# Redesigning a minibinder for Immunity protein 50

The target is Immunity protein 50 from Hyphomicrobiales.

Target sequence: MVWSMDEILQIRVRAQQELAASLADIPGGRDVLDWFDGPPEFGDAEIVSLHLDRRGPITLRIALDHCGKSAIFVFDLAAWIDTDLRGFSHQNVISGLTLRRAEEREVQPWELGVGCRPGEWTIELGPCFGAYGTIRADIARIVIEQVPDA

Starting binder: NRIAAMLKKLKEVDPDLLAEMIDQAVKDVKEKYGVSDEILNKAKEIAEKMLEMSEDEAIKYLEELKKEDPETAKAVSLIIRVMHNLVILAENQ

Backbone model:
């Protein structure tokens, strides 16, 4: 079905509102909302890294320039991680980021390691250039990493 | 890739909507990044030209443009990124 530009922009507003609601439910998410000082959006953001360490921190780092300021958003991830990222390269630009509560599914005992449970969040990273896809995890917190100016 | 296929489909099915998306992307880049109208007009024309290229040709063109006119090349990249955003929103129906 073909959409009007007005309908597309209304969908954009709804997506921003849903992202804001999800951020409000995440430790550190209110700081992210304050950083935007307006509707949150990660269009044109870059995936800096996804660090997976079975014995250490698991982090997703997203860089964004927005309205004249820059930040790196560090998602501190936990729980059993299910990642479906494709096309990771030296440059990874996303069309957007959504945060949705993961759909409930029954997890069989053999799918989990000792002390693991399925994550509550699905992070969707929209395609633009390079990597895109989804990560299911808990989000323990989001930290805004400031890079000092010279 | 999938977004390139969606843009080709949109150009075939609703070229007026594609033109509106380009105009909205230029507006967004101006508002979000403060790019001058002079650079935006040039970048818009280049972005339109790049939509007629293959993905490989477009990447190569942009890399060469970065060497000659980095400010315009950045604006072109931003316009295309916003267009991808708008296409994804339209697809999610």
């Amino acid at each position: 079905m073909v959409w009007s530009m007005d309908e597309i922009l209304q969908i954009r507003v709804r997506a921003q509102q849903e992202l804001a609601a999800s951020l409000a439910d995440i430790p550190g998410g209110r700081d992210v909302l304050d950083w935007f000082d307006g509707p949150p959006e990660f269009g044109d953001a870059e995936i800096v890294s996804l660090h997976l360490d079975r014995r250490g921190p698991i982090t997703l780092r997203i860089a964004l320039d927005h309205c004249g300021k820059s930040a790196i958003f560090v998602f501190d991830l936990a729980a059993w991680i299910d990642t479906d990222l494709r096309g990771f390269s030296h440059q990874n630009v996303i069309s957007g980021l959504t945060l949705r509560r993961a759909e409930e599914r029954e997890v069989q005992p053999w799918e989990l390691g000792v002390g693991c449970r399925p994550g509550e969040w699905t992070i969707e990273l929209g395609p633009c250039f390079g990597a895109y896809g989804t990560i299911r995890a808990d989000i323990a917190r989001i930290v805004i990493e400031q890079v000092p100016d010279a | 890739n999938r977004i390139a296929a969606m843009l080709k489909k949109l150009k075939e099915v609703d070229p007026d909507l594609l033109a509106e998306m380009i105009d909205q992307a230029v507006k967004d880049v101006k508002e979000k990044y403060g790019v001058s109208d002079e650079i935006l007009n040039k970048a818009k024309e280049i972005a339109e030209k790049m939509l007629e290229m293959s993905e490989d040709e477009a990447i190569k063109y942009l890399e060469e443009l970065k060497k000659e006119d980095p400010e315009t090349a950045k604006a072109v990249s931003l316009i295309i990124r916003v267009m991808h955003n708008l296409v994804i929103l339209a697809e999610n129906q």

Every structure and binding effect described here is a computer prediction, with nothing measured at the bench.

Trial 1. The binder gets tyrosine in place of Glu20, a helix 2 residue that rests against the target's Met5. Probably, this leaves it binding far less tightly than the starting design, which remains the incumbent. No reliable arrangement of the complex emerges, so there are no new contacts to inspect. A bulky ring may simply fit poorly here.

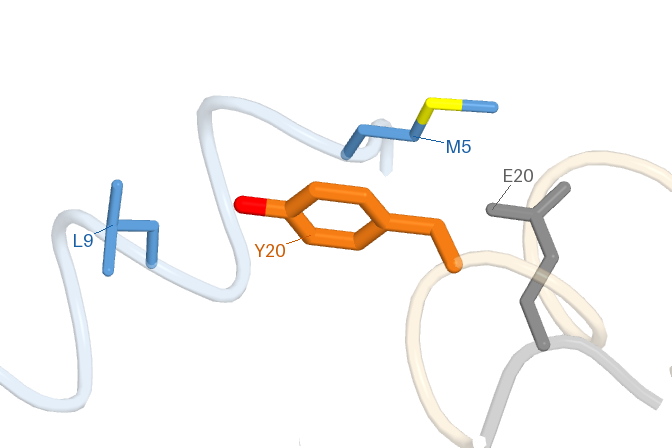
Tyrosine (orange) in place of the binder's Glu20 (gray), with the target's Met5 and Leu9 in blue. In every panel, a dashed line is a polar contact in that particular model; some don't hold up in repeat predictions, and the text doesn't count them.

Trial 2. Serine goes in place of the same Glu20, beside the target's Met5. The swap is predicted to be roughly neutral for affinity, and the incumbent stays. Serine still touches Met5, which suggests that this contact needs neither glutamate's charge nor its length.

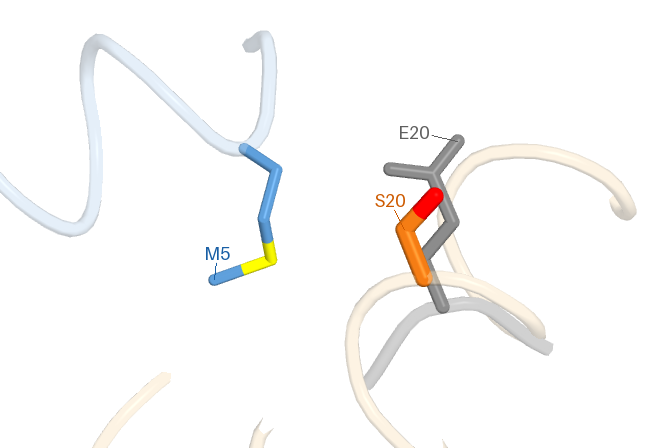
Serine in place of Glu20, with the target's Met5.

Trial 3. On binder helix 5, tyrosine goes in place of Leu86, which lies against the target's Met5 and Ile8. The variant is predicted to bind more tightly and becomes the incumbent. Tyrosine keeps both contacts, while the binder's Met6, Val87 and Glu91 now reach the target's Trp3. The larger ring may cover this hydrophobic patch better and help nearby residues settle.

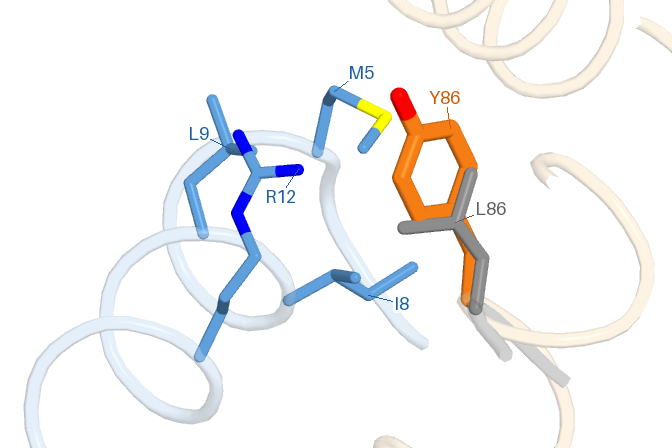
Tyrosine in place of Leu86, with the target's Met5, Ile8, Leu9 and Arg12.

Trial 4. Helix 5 takes methionine in place of Arg81, glutamate in place of Tyr86 and methionine in place of Glu91. Arg81 forms a salt bridge with the target's Asp44 and touches its Cys128, Tyr86 covers its Met5 and Ile8, and Glu91 meets its Trp3. Predicted binding moves sharply downward, and the swaps are dropped. The complex has no dependable structure. Losing a salt bridge and putting charge on a hydrophobic patch are both plausible causes, but their effects cannot be separated.

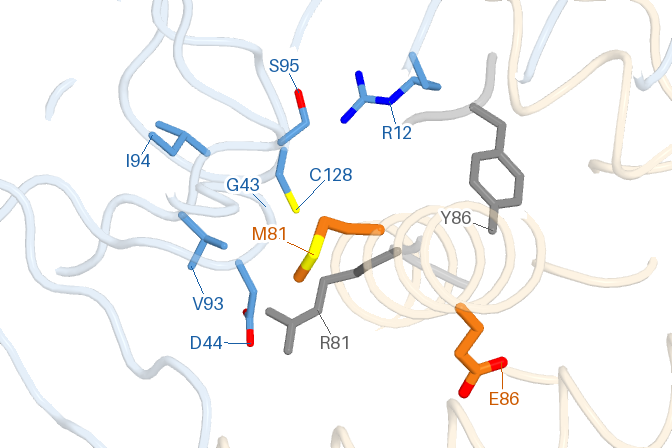
Methionine in place of Arg81 and glutamate in place of Tyr86, with target residues including Arg12, Asp44 and Cys128.

Trial 5. Helix 2 gets methionine in place of Lys32, which touches the target's His66 and makes hydrogen bonds to the target backbone at Gly43 and Cys67. The binder is expected to hold on less tightly, so lysine stays. Methionine only leans on Cys67, and the neighbouring binder residue, Tyr33, loses its hydrogen bond to the target's Asp44. Nonpolar contact seems a poor trade for this polar network.

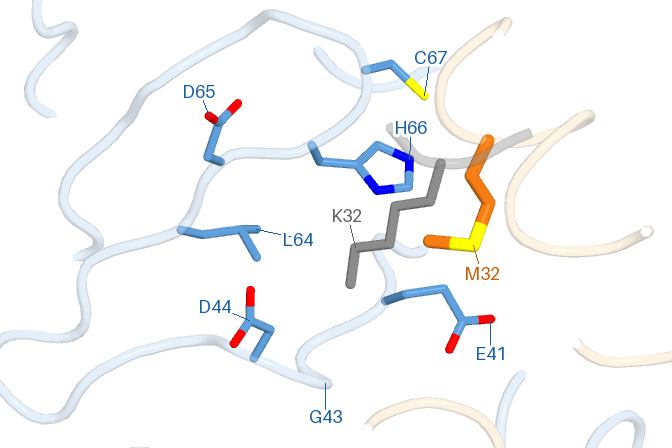
Methionine in place of Lys32, with target residues including Gly43, Asp44, His66 and Cys67.

Trial 6. Glutamine goes in place of Lys32, facing the same Gly43, His66 and Cys67 of the target. The swap reduces computed affinity and is discarded. Glutamine also rests on Cys67, and the binder's Tyr33 again loses its bond to the target's Asp44. Polarity alone appears insufficient: this acidic neighbourhood probably suits lysine's reach and positive charge.

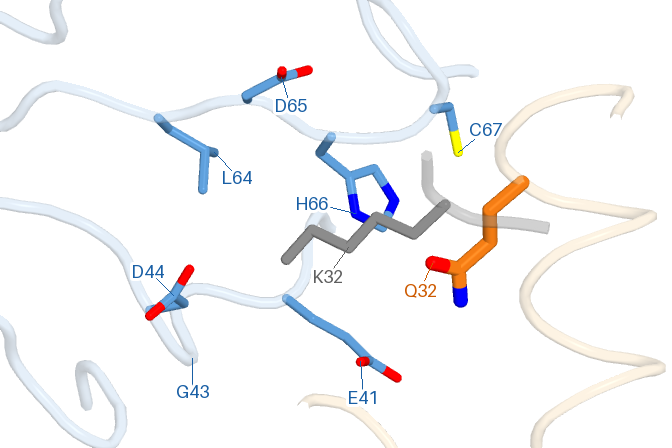
Glutamine in place of Lys32, with target residues including Glu41, Gly43, Asp44 and Cys67.

Trial 7. Near its C-terminus, the binder receives glutamine in place of Asn85, tryptophan in place of Ala90 and leucine in place of Gln93. Asn85 makes a hydrogen bond to the target backbone at Ser95, Ala90 touches the target's Trp3 and Ile8, and Gln93 meets its Ile11. The modelled complex is much weaker, so the incumbent stands. The binder shifts, bringing Gln85 to the target's Gly43, Trp90 to its Ile8, and Leu93 to its Trp3 and Ile11. Hydrogen bonds to the target's Ser95 and Gly43 disappear. Added bulk may force the move, though no single swap can be blamed.

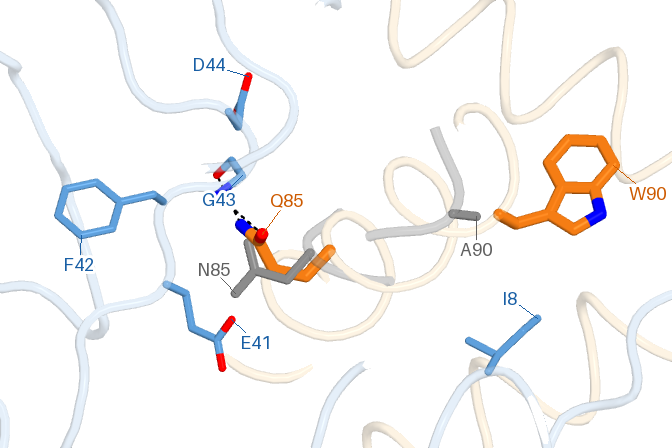
Glutamine in place of Asn85 and tryptophan in place of Ala90, with the old binder overlaid on the new pose and target residues including Ile8 and Gly43.

Trial 8. Methionine goes in place of the binder's Glu20, next to the target's Met5. The predicted direction for binding is downward, and glutamate stays. The Met5 contact persists, so contacts alone do not explain the loss. Taken with tyrosine, the result suggests that large, less polar side chains suit this position poorly.

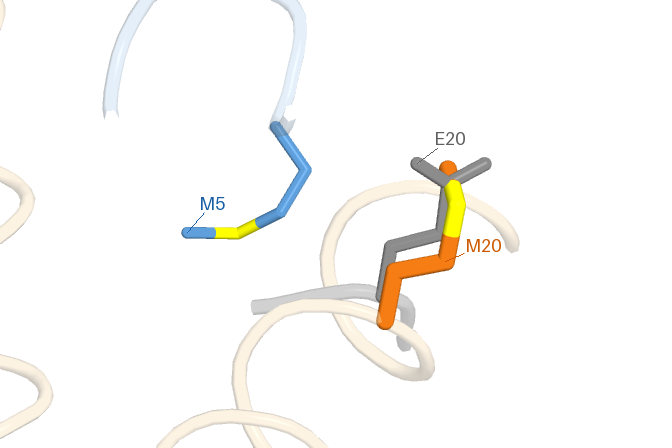
Methionine in place of Glu20, with the target's Met5.

Trial 9. Helix 2 takes isoleucine in place of Leu17, which nestles against the target's Trp3, Ser4 and Met5. This is expected to leave binding about as tight as before, and the incumbent is unchanged. Isoleucine only grazes Trp3, but the binder's Arg2 and Met6 reach the target's Phe129, and Ile88 meets the target's Ser95. Those gains may offset the local loss.

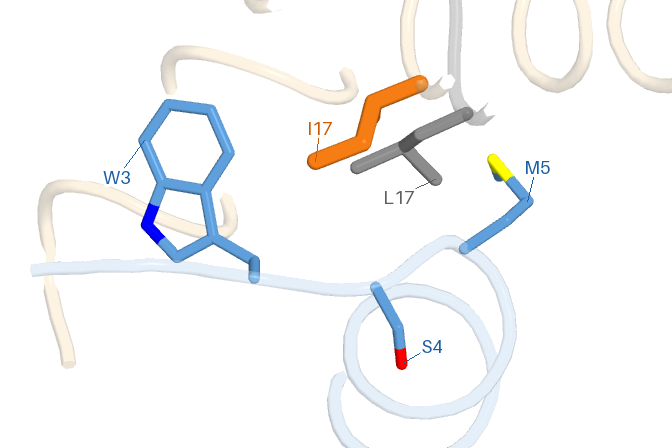
Isoleucine in place of Leu17, with the target's Trp3, Ser4 and Met5.

Trial 10. The binder gets lysine in place of Tyr33, a hydrogen bond partner of the target's Asp44, and isoleucine in place of Ala90, which touches the target's Trp3 and Ile8. The pair enhances predicted affinity, and both swaps join Tyr86 in the incumbent. Lys33 forms a salt bridge with Asp44 and a hydrogen bond to the target backbone at Asp65, while Ile90 keeps alanine's partners. Charge pairing, fuller hydrophobic packing or both may help. There is an apparent cost, as the binder's Lys32 loses its bond to the target's Gly43 and approaches its similarly charged Arg12.

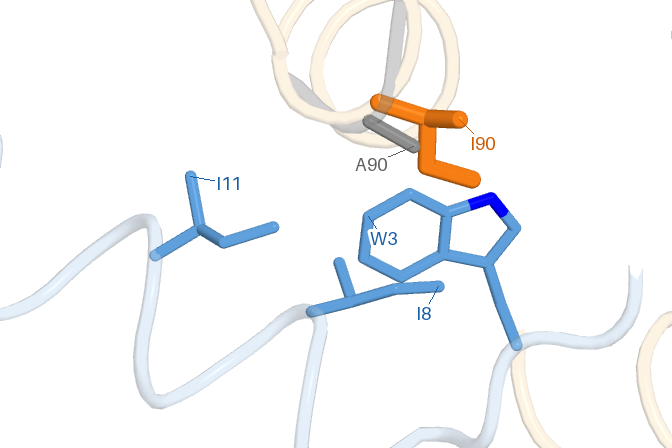
Isoleucine in place of Ala90, with the target's Trp3, Ile8 and Ile11.

Trial 11. Leucine goes in place of the binder's Asn85, which now only brushes the target's Ser95. The variant is computed to bind far less tightly than the incumbent and is set aside. Leucine brushes Ser95 too, so the contacts do not account for the drop. This spot may need a small polar side chain.

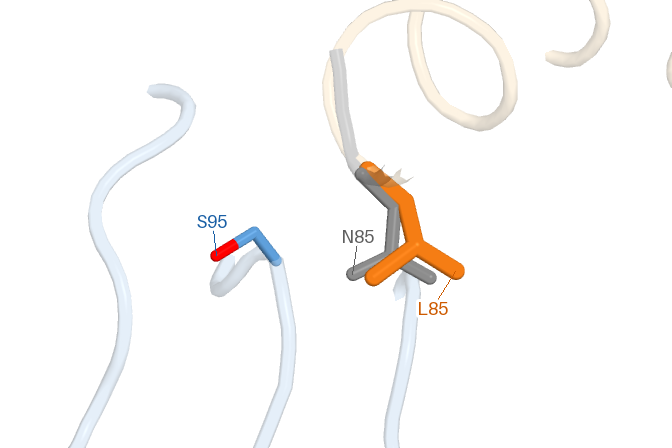
Leucine in place of Asn85, with the target's Ser95.

Trial 12. The binder takes serine in place of Asn1, which has no lasting contact with the target, and glutamine in place of Glu20, beside the target's Met5. Predicted binding shows essentially no movement, and the incumbent stays. Ser1 finds no steady partner, and Gln20 still touches Met5. Position 20 again appears to accept a polar residue without a charge.

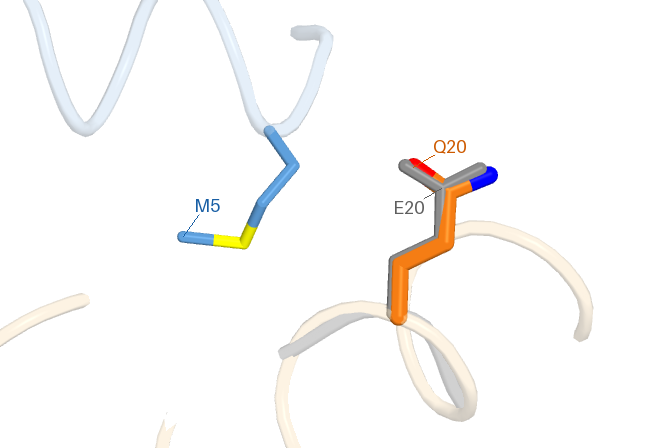
Glutamine in place of Glu20, with the target's Met5.

Trial 13. The binder receives histidine in place of Leu17, serine in place of Met21 and phenylalanine in place of Leu89. Leu17 contacts the target's Trp3, Ser4 and Met5, Met21 shares Met5, and Leu89 lies against the target's Ile11 and Arg12. The prediction is that these swaps leave binding much weaker, and none is kept. The binder cannot be placed on the target with any certainty. Two polar replacements may erode the hydrophobic surface facing Met5, or phenylalanine may crowd its neighbours.

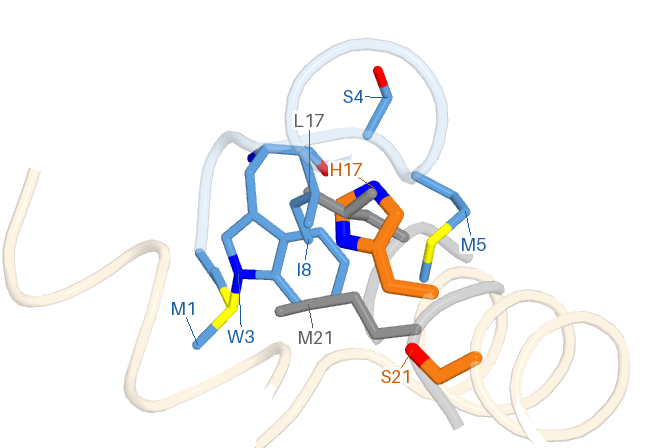
Histidine in place of Leu17 and serine in place of Met21, with target residues including Trp3, Ser4 and Met5.

Trial 14. The binder gets leucine in place of Gln24, serine in place of Asp28 and alanine in place of Ile90. Gln24 touches the target's Met5 and Leu9, Asp28 forms a salt bridge with its Arg12, and Ile90 covers its Trp3 and Ile8. Together the swaps greatly reduce modelled affinity, and the incumbent holds. Leu24 keeps only Met5 and Ser28 scarcely reaches Arg12, while Ala90 retains both partners and adds a backbone hydrogen bond to Trp3. The missing salt bridge is a reasonable suspect, though the other swaps could contribute.

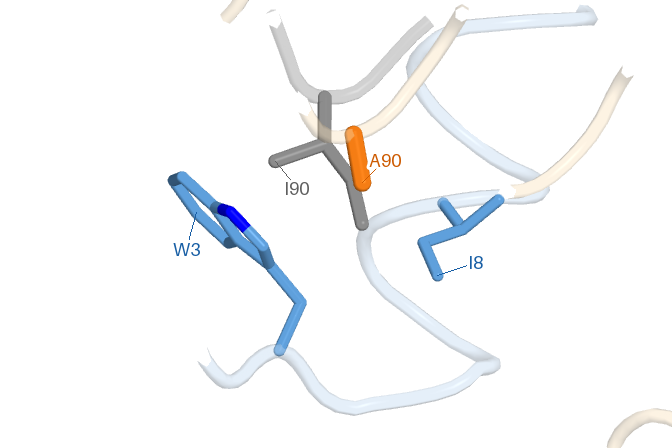
Alanine in place of Ile90, with the target's Trp3 and Ile8.

Trial 15. At the binder's N-terminus, serine goes in place of Asn1, while helix 1 takes isoleucine in place of Met6 and alanine in place of Glu12. None of the old residues touches the target consistently. The complex is predicted to be tighter, and this variant becomes the incumbent. Ile6 and the binder's Arg2 now contact the target's Phe129, while Leu17 gains the target's Ile8 and Ile88 gains its Ser95. Ser1 and Ala12 make no stable contacts. Packing around Phe129 could explain the gain, but Ile6 is never tested alone.

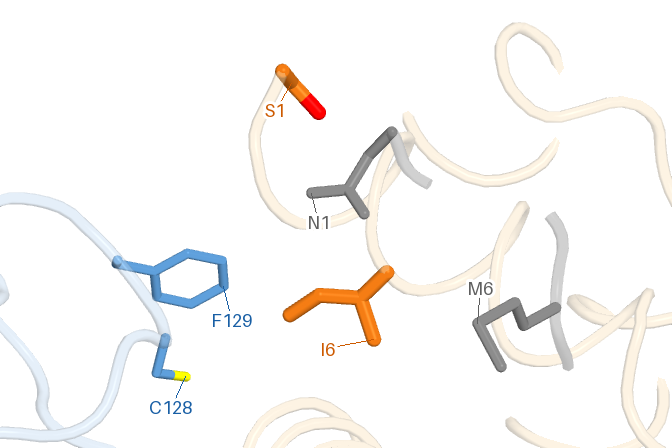
Isoleucine in place of Met6 and serine in place of Asn1, with the old binder overlaid on the new pose beside the target's Cys128 and Phe129.

The best design overall carries Ser1, Ile6, Ala12, Lys33, Tyr86 and Ile90. It is predicted to bind far more tightly than the starting design, and its interface is modelled with confidence.

Final binder: SRIAAILKKLKAVDPDLLAEMIDQAVKDVKEKKGVSDEILNKAKEIAEKMLEMSEDEAIKYLEELKKEDPETAKAVSLIIRVMHNYVILIENQ

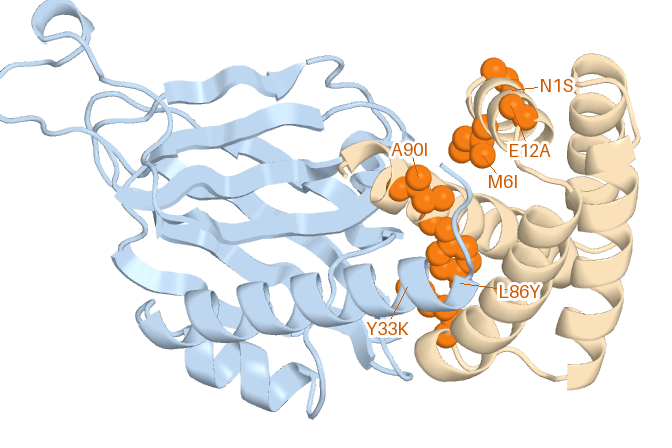
The final complex, with the target in pale blue, the binder in pale orange and side chains that differ from the start as orange spheres.

So what does this target want? The predictions favor broad hydrophobic coverage of its Trp3, Met5, Ile8 and Ile11, supplied by the binder's Leu17, Met21, Tyr86, Leu89 and Ile90. The aromatic ring at position 86 is the only gain traced to a single swap. On helix 1, Arg2 and the nonpolar Ile3 and Ile6 extend the interface to the target's Phe129.

They also favor complementary charges: the binder's Asp28 against the target's Arg12, Lys32 against its Glu41, and Lys33 and Arg81 against its Asp44. Binder position 85 does best as asparagine among the residues tried, while position 20 accepts glutamate, glutamine or serine.

The swaps to avoid, according to the predictions, are tyrosine or methionine at binder position 20, an uncharged residue at 32 and leucine at 85. Combinations that remove salt bridges, put polar groups on the hydrophobic face or add a very bulky residue near the end of helix 5 also fare badly, though the share of each swap remains unknown.